Interviewer: The target is an HMA domain-containing protein from Gammaproteobacteria, possibly just one domain of it, and the binder is a nanobody.

Target: MPNTCTDVMIHIVEELDDASINAIERELSSVDGVVSACVNEKARHLILVDYDPANIHASDLLHKVEHRGLHAQLVGL

Starting nanobody: DVQLVESGGGLVQPGGSLRLSCAASESISGIEFMAWYRQGPGEQRELVAVILLNGKQYYADSVKGRFTISRDNAKNMVYLLMSNLRPEDTAVYYCNRTDDPPWGQGTQVTVSS

Co-folded model of the target and the binder:
């Protein structure tokens, strides 16, 4: 199953403006192994990330968000 | 507009089970995300579980395999079935549409021998 993707949710404690949300989406979407990273406008504290677990760990994605000075947690399947 | 009332908490022994209920004042069939949060003594509120309208479920690592979130849109109910409870699960549990104030009163869960 070399192309089997999975997803994870990243919950961000802080209330973010549109610019910050877009920047995080772009950063995560650019990571090798990430298929998409999207925030639903009706749940702005949740980022849904589809990724290939053979290429990247969910913890690496979490760490990128945390390095922006944000408090976050993984919420997964 | 939607009021969410949590219930079903209590005192249980480690290894025990509880089912929490969340009653909504209006239809939840149009609400994409429903969630349970918890807040332990002196801690920040943390997300425990999320269920999407399509039935997909997400869990914090600390509860994965022990807790099950569900929703019954016909009854306007959200549930959290908690199994194999541990002392660290002690908290006030809140139902919410994902970080959408105001928060309800919550329901206290205490896990102690």
């Amino acid at each position: 199953m070399p192309n089997t993707c999975t997803d994870v949710m990243i919950h961000i404690v802080e209330e973010l403006d549109d610019a910050s949300i877009n920047a995080i989406e772009r950063e995560l979407s650019s990571v090798d192994g990430v298929v998409s990273a999207c925030v639903n406008e009706k749940a702005r504290h949740l980022i849904l990330v589809d990724y290939d677990p053979a290429n990247i760990h969910a913890s690496d994605l979490l760490h990128k968000v945390e390095h922006r000075g944000l408090h976050a947690q993984l919420v997964g399947l | 507009d939607v009021q969410l009332v949590e219930s079903g908490g209590g005192l249980v022994q480690p290894g025990g089970s509880l089912r929490l209920s969340c009653a909504a004042s209006e239809s939840i069939s149009g609400i994409e995300f429903m969630a349970w949060y918890r807040q332990g003594p002196g801690e920040q509120r943390e997300l425990v579980a999320v269920i999407l309208l399509n039935g997909k479920q997400y869990y914090a690592d600390s509860v994965k395999g022990r807790f099950t979130i569900s929703r019954d849109n016909a009854k306007n109910m959200v549930y959290l079935l908690m199994s194999n409870l541990r002392p660290e699960d002690t908290a006030v549990y809140y139902c919410n549409r994902t970080d959408d104030p105001p928060w309800g009163q919550g329901t206290q869960v205490t896990v102690s021998s």

Where is the site?

Designer: It spans the target's strands, including Asp7, Met9, His11, Leu46 and Gln73 to Gly76, and the adjoining loops. Every structure and outcome here is computed from models of the complex, not measured.

Interviewer: Would ordering the nanobody with Ile31→Tyr + Glu32→Pro + Phe33→Tyr give me a better binder?

Designer: Yes, a better predicted binder, and it becomes the baseline. In CDR1, Pro32 rests against target Asn40 and Lys42, whereas glutamate had no steady partner. Tyr33 keeps phenylalanine's contacts with target Met9, Asn40, Ala43 and Leu46, and position 31 stays unengaged. The new packing may help, but no mutation is isolated.

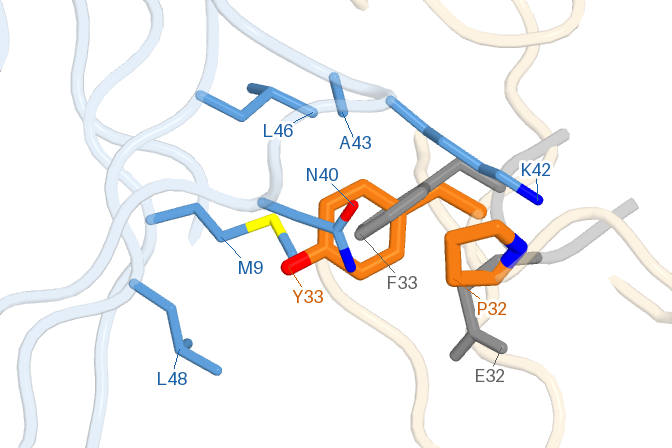
Phe33→Tyr and Glu32→Pro, old side chains gray and new orange, near target Met9, Asn40 and Lys42 in blue. These views use one predicted model apiece and draw its polar contacts as dashes; the discussion ignores those that don't recur across predictions.

Interviewer: Good or bad for binding: Pro32→Trp + Tyr59→Leu + Asp99→Leu?

Designer: Bad, by a large predicted margin. In CDR3, Leu99 cannot make aspartate's hydrogen bond to target His11. Trp32 loses target Lys42, and some packing on target Leu46 and Leu77 disappears, though Leu59 keeps its backbone bond to target Gly76.

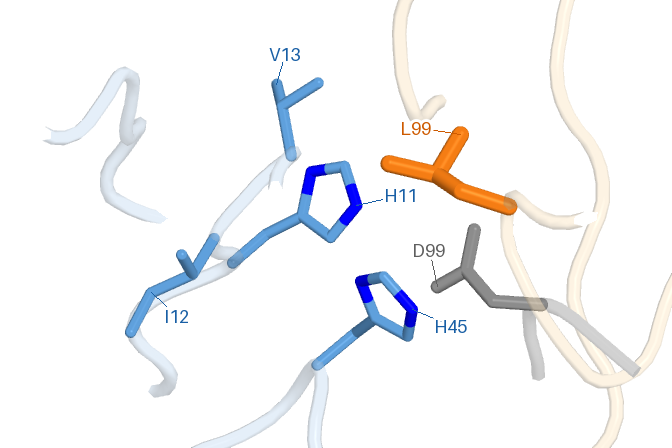
Asp99→Leu beside target His11 and His45.

Interviewer: True or false: against the baseline, Asp99→Asn + Asp100→Leu changes binding very little.

Designer: False; predicted binding improves, and both carry forward. Asn99 hydrogen-bonds to target His45 and the Val13 backbone, while the binder's framework Tyr37 takes over bonding to target His11. Position 100, previously unengaged, now grazes target Lys42. An amide can donate hydrogen bonds where aspartate cannot, which may suit this spot, though either mutation could be responsible.

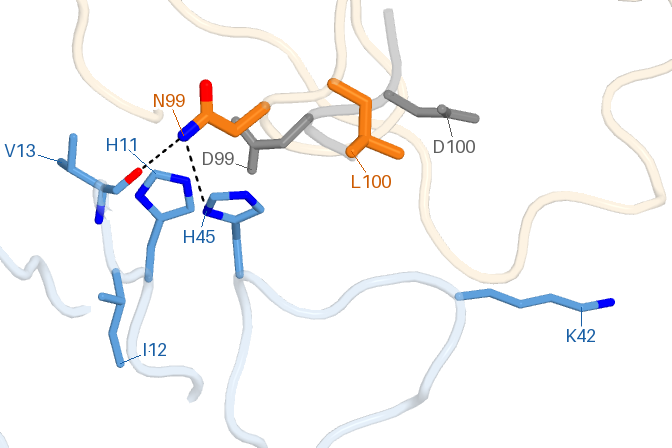
Asp99→Asn and Asp100→Leu near target His11, Val13, Lys42 and His45.

Interviewer: Would Tyr33→Phe + Tyr58→Ser + Tyr59→His give me a better binder than I have now?

Designer: No, a far worse one is predicted, with no reliable placement on the target. In the baseline, CDR2's Tyr58 hydrogen-bonds to target Asp7 and lies against Met9, Leu48, Val75, Gly76 and Leu77. Serine is probably too small to cover that patch.

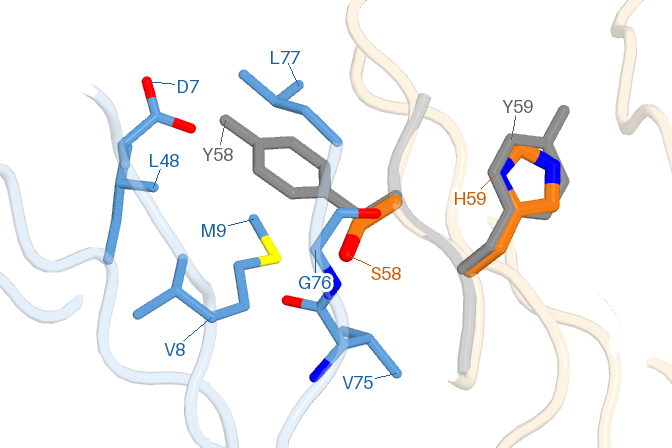
Tyr58→Ser and Tyr59→His, laid onto the baseline pose, near target Asp7, Met9 and Gly76.

Interviewer: Is Tyr33→Leu + Tyr59→Val good or bad for binding?

Designer: Very bad, the models say. Leu33 retains target Met9 and Ala43 but loses Asn40 and Leu46, and binder Leu52 comes away from target Met9. Val59 preserves the backbone bond. Losing the broad ring at 33 may matter, but this round cannot separate the mutations.

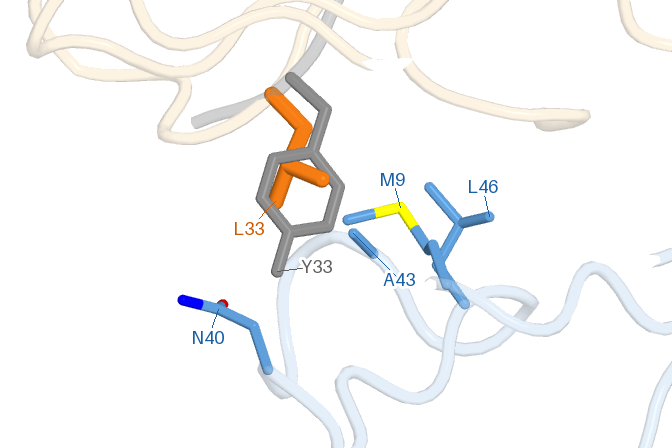
Tyr33→Leu among target Met9, Asn40, Ala43 and Leu46.

Interviewer: True or false: Tyr58→Trp + Thr98→Asp makes little difference.

Designer: False; computed binding deteriorates sharply, and the pose is uncertain. Tryptophan lacks the hydroxyl that reached target Asp7, and aspartate puts a charge where threonine met the target's hydrophobic Leu46. Either could hurt.

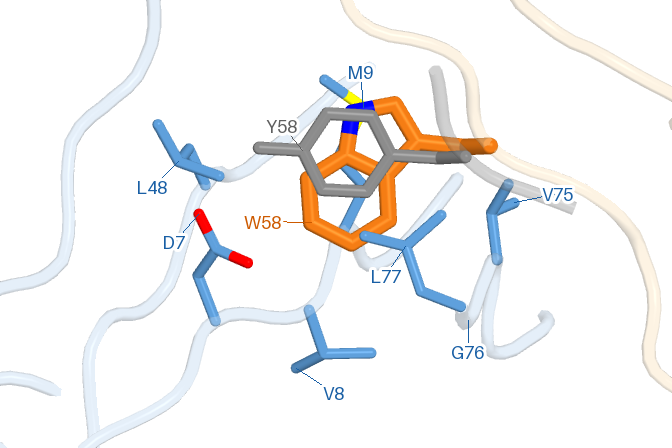
Tyr58→Trp near target Asp7, Met9 and Val75.

Interviewer: Would ordering Tyr58→Arg alone get me a better binder?

Designer: No, it is expected to be much worse, and no convincing complex emerges. Arginine might in principle pair with target Asp7, but a flexible, charged chain seems a poor substitute for a ring on this largely nonpolar patch.

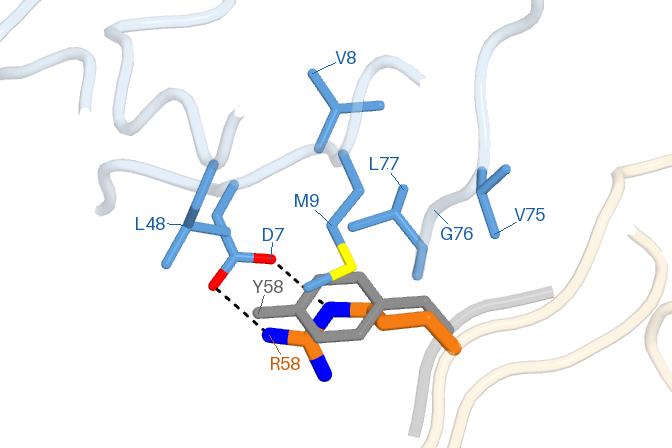
Tyr58→Arg near target Asp7, Met9 and Leu48.

Interviewer: Good or bad: Tyr59→Phe?

Designer: Neither, by prediction, so the baseline keeps tyrosine. Both residues bond to target Gly76 backbone to backbone, which suggests that this hydroxyl is dispensable.

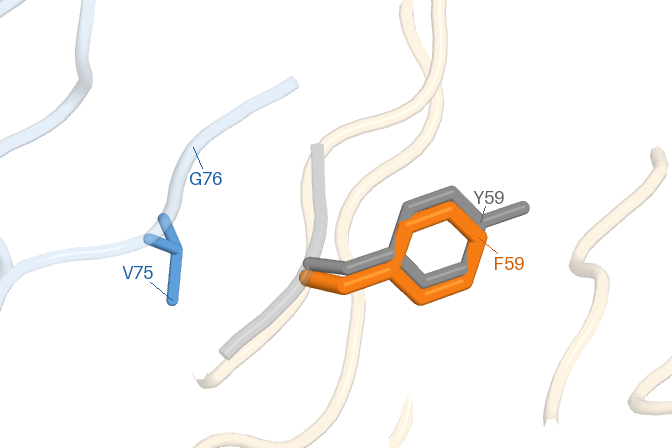
Tyr59→Phe beside target Val75 and Gly76.

Interviewer: True or false: Tyr33→Asn + Tyr58→Ser + Asn99→Gly leaves binding much as it is.

Designer: False; modelled binding falls steeply, with no trustworthy pose to inspect. The mutations remove two rings that flanked target Met9 and the amide that bonded to target Val13 and His45, plausibly undermining all three CDRs at once.

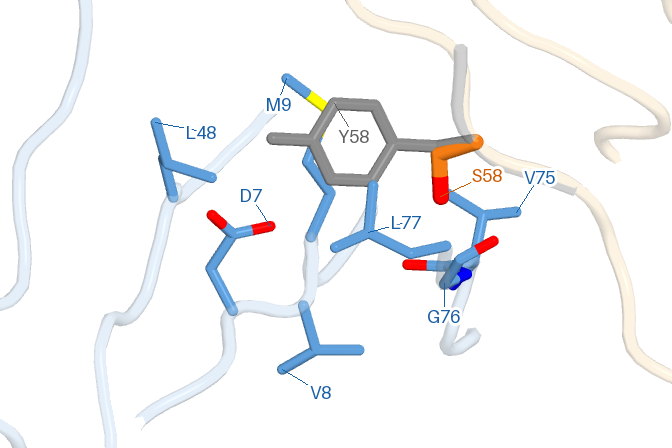
Tyr58→Ser, laid onto the baseline pose, near target Asp7, Met9 and Val75.

Interviewer: Would I get a better binder from Lys56→Gln + Tyr58→Trp + Leu100→Ile?

Designer: No, a far worse one in the models, which cannot place it confidently. Lys56 formed a salt bridge with target Asp7, so this round replaces both of that aspartate's partners. That seems likelier to matter than altering the light touch of Leu100 on target Lys42.

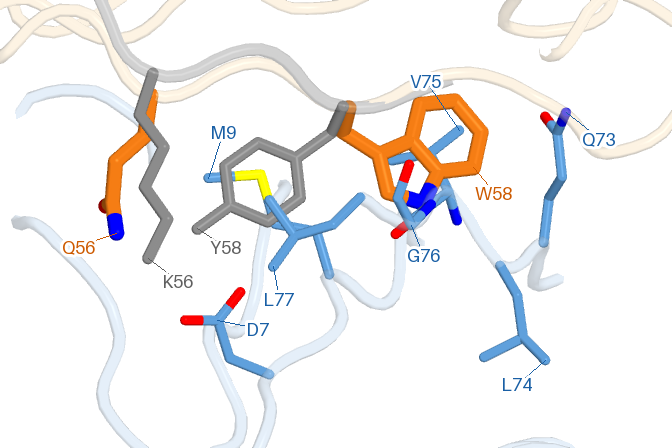
Tyr58→Trp and Lys56→Gln, laid onto the baseline pose, near target Asp7 and Leu77.

Interviewer: Good or bad for binding: Leu52→Thr?

Designer: Good; predicted binding improves, and Thr52 joins the baseline. Leucine at this CDR2 position packed against target Met9, which the smaller, more polar threonine only brushes. Binder Tyr33 also loses target Asn40. These contacts don't explain the gain.

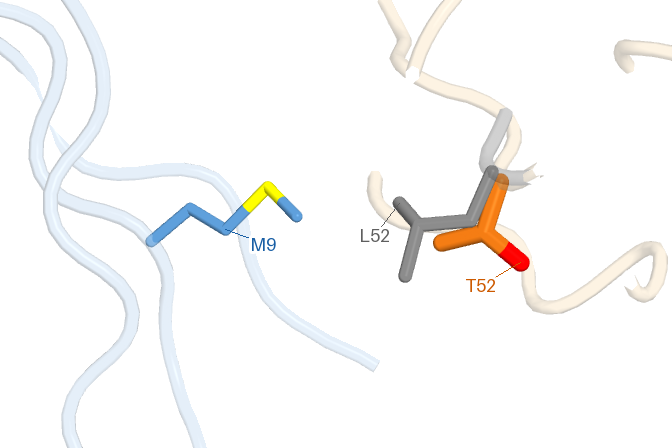
Leu52→Thr beside target Met9.

Interviewer: True or false: Gly30→Ser + Tyr33→Phe + Tyr58→Glu hardly changes binding.

Designer: False; predicted binding deteriorates greatly, leaving no dependable pose. Glutamate at 58 would bring negative charge near target Asp7, and serine might disturb the backbone bond from Gly30 to target Lys42. The share of each mutation is unknown.

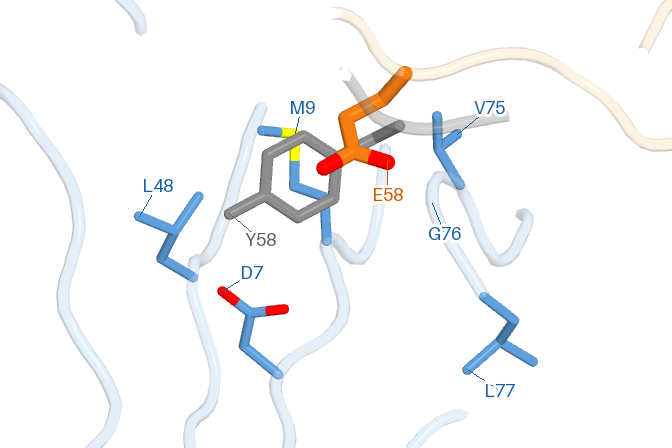
Tyr58→Glu near target Asp7, Met9 and Leu77.

Interviewer: Would ordering Pro32→His + Tyr59→Thr + Thr98→Asn improve on the baseline?

Designer: No, it is computed to bind far worse. Asn98 keeps target Leu46, adds packing on Ala43 and His45, and bonds to the Ala43 backbone, while Thr59 retains its backbone bond. However, binder positions 30 and 32 lose target Lys42, Asn99 loses its bond to target His45, and Tyr37 stops packing against target His11. Local gains can apparently be outweighed elsewhere.

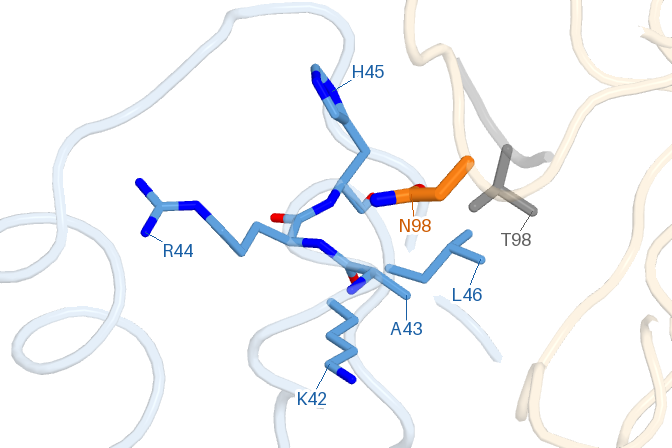
Thr98→Asn near target Ala43, His45 and Leu46.

Interviewer: Is Tyr58→Ser by itself good or bad?

Designer: Bad, with a large predicted loss. Serine gives up the bond to target Asp7 and merely skims Met9, Val75 and Gly76. Binder Val50 and Lys56 also lose target Leu46 and Leu77, respectively, so the tyrosine seems to support its neighbours' contacts too.

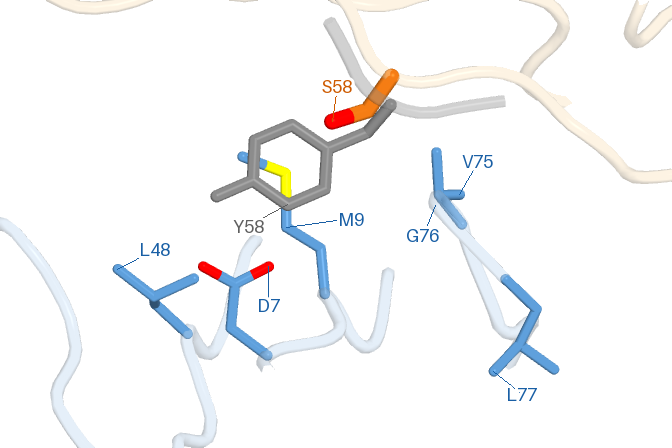
Tyr58→Ser near target Asp7, Met9, Val75 and Gly76.

Interviewer: True or false: Gln57→Met changes binding very little.

Designer: True, as modelled, and the baseline keeps glutamine. Either residue at this CDR2 position makes only glancing contact with target Gly76 and Leu77, so there is probably little to gain or lose.

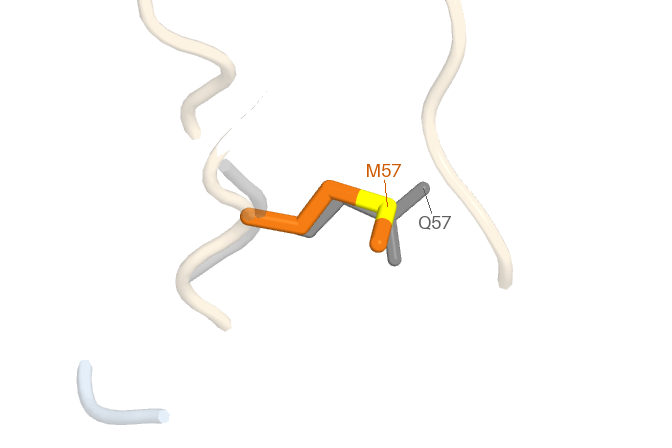
Gln57→Met, with no target residue close enough to draw.

Interviewer: Would Tyr33→Arg give me a better binder?

Designer: No, the prediction is much worse, without a credible pose. Tyrosine lay against target Met9, Ala43 and Leu46, a nonpolar surface that probably offers little compensation for burying a charge.

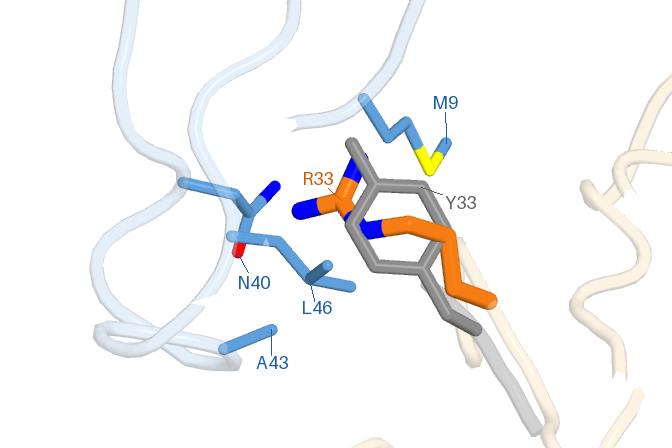
Tyr33→Arg near target Met9, Ala43 and Leu46.

Interviewer: Good or bad for binding: Lys56→Tyr?

Designer: Bad; expected binding drops heavily, and the placement becomes uncertain. Lysine paired with target Asp7 and leaned on Leu77. Tyrosine cannot form that salt bridge, and its bulk may also fit poorly.

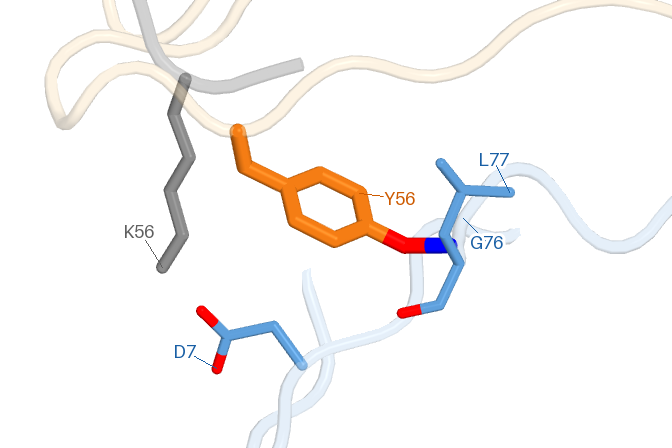
Lys56→Tyr near target Asp7, Gly76 and Leu77.

Interviewer: Which design comes out best overall?

Designer: The one carrying Ile31→Tyr + Glu32→Pro + Phe33→Tyr + Leu52→Thr + Asp99→Asn + Asp100→Leu. It is predicted to bind far better than the start, with a confidently modelled interface.

Its sequence: DVQLVESGGGLVQPGGSLRLSCAASESISGYPYMAWYRQGPGEQRELVAVITLNGKQYYADSVKGRFTISRDNAKNMVYLLMSNLRPEDTAVYYCNRTNLPPWGQGTQVTVSS

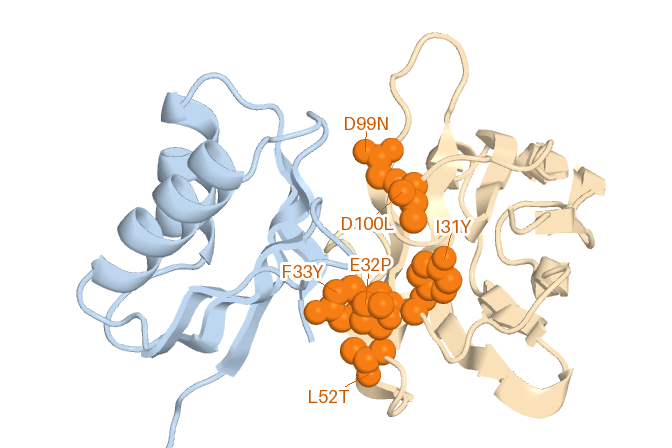
The final complex, target pale blue and binder pale orange, with side chains that differ from the start as orange spheres.

Interviewer: What does this target want from a binder?

Designer: The predictions favor Tyr58 covering the patch around target Met9 and Val75 while bonding to Asp7, with a positive Lys56 sharing that aspartate. They favor an aromatic ring at binder position 33 over target Met9, Ala43 and Leu46, and threonine over leucine at 52. Pro32 against target Asn40 and Lys42, and Asn99 bonding to target Val13 and His45, belong to favored combinations, though neither is assessed alone. Binder Thr98 rests on target Leu46, and framework Tyr37, Leu47 and Lys64 extend the interface across target His11, Gln73 and Leu77.

The models disfavor serine or arginine at binder position 58, arginine at 33 and tyrosine at 56, and every combination replacing Tyr58 fares badly. Position 59 bonds through its backbone and tolerates phenylalanine, but its other replacements appear only in much poorer combinations, so keeping tyrosine or phenylalanine there is the cautious reading.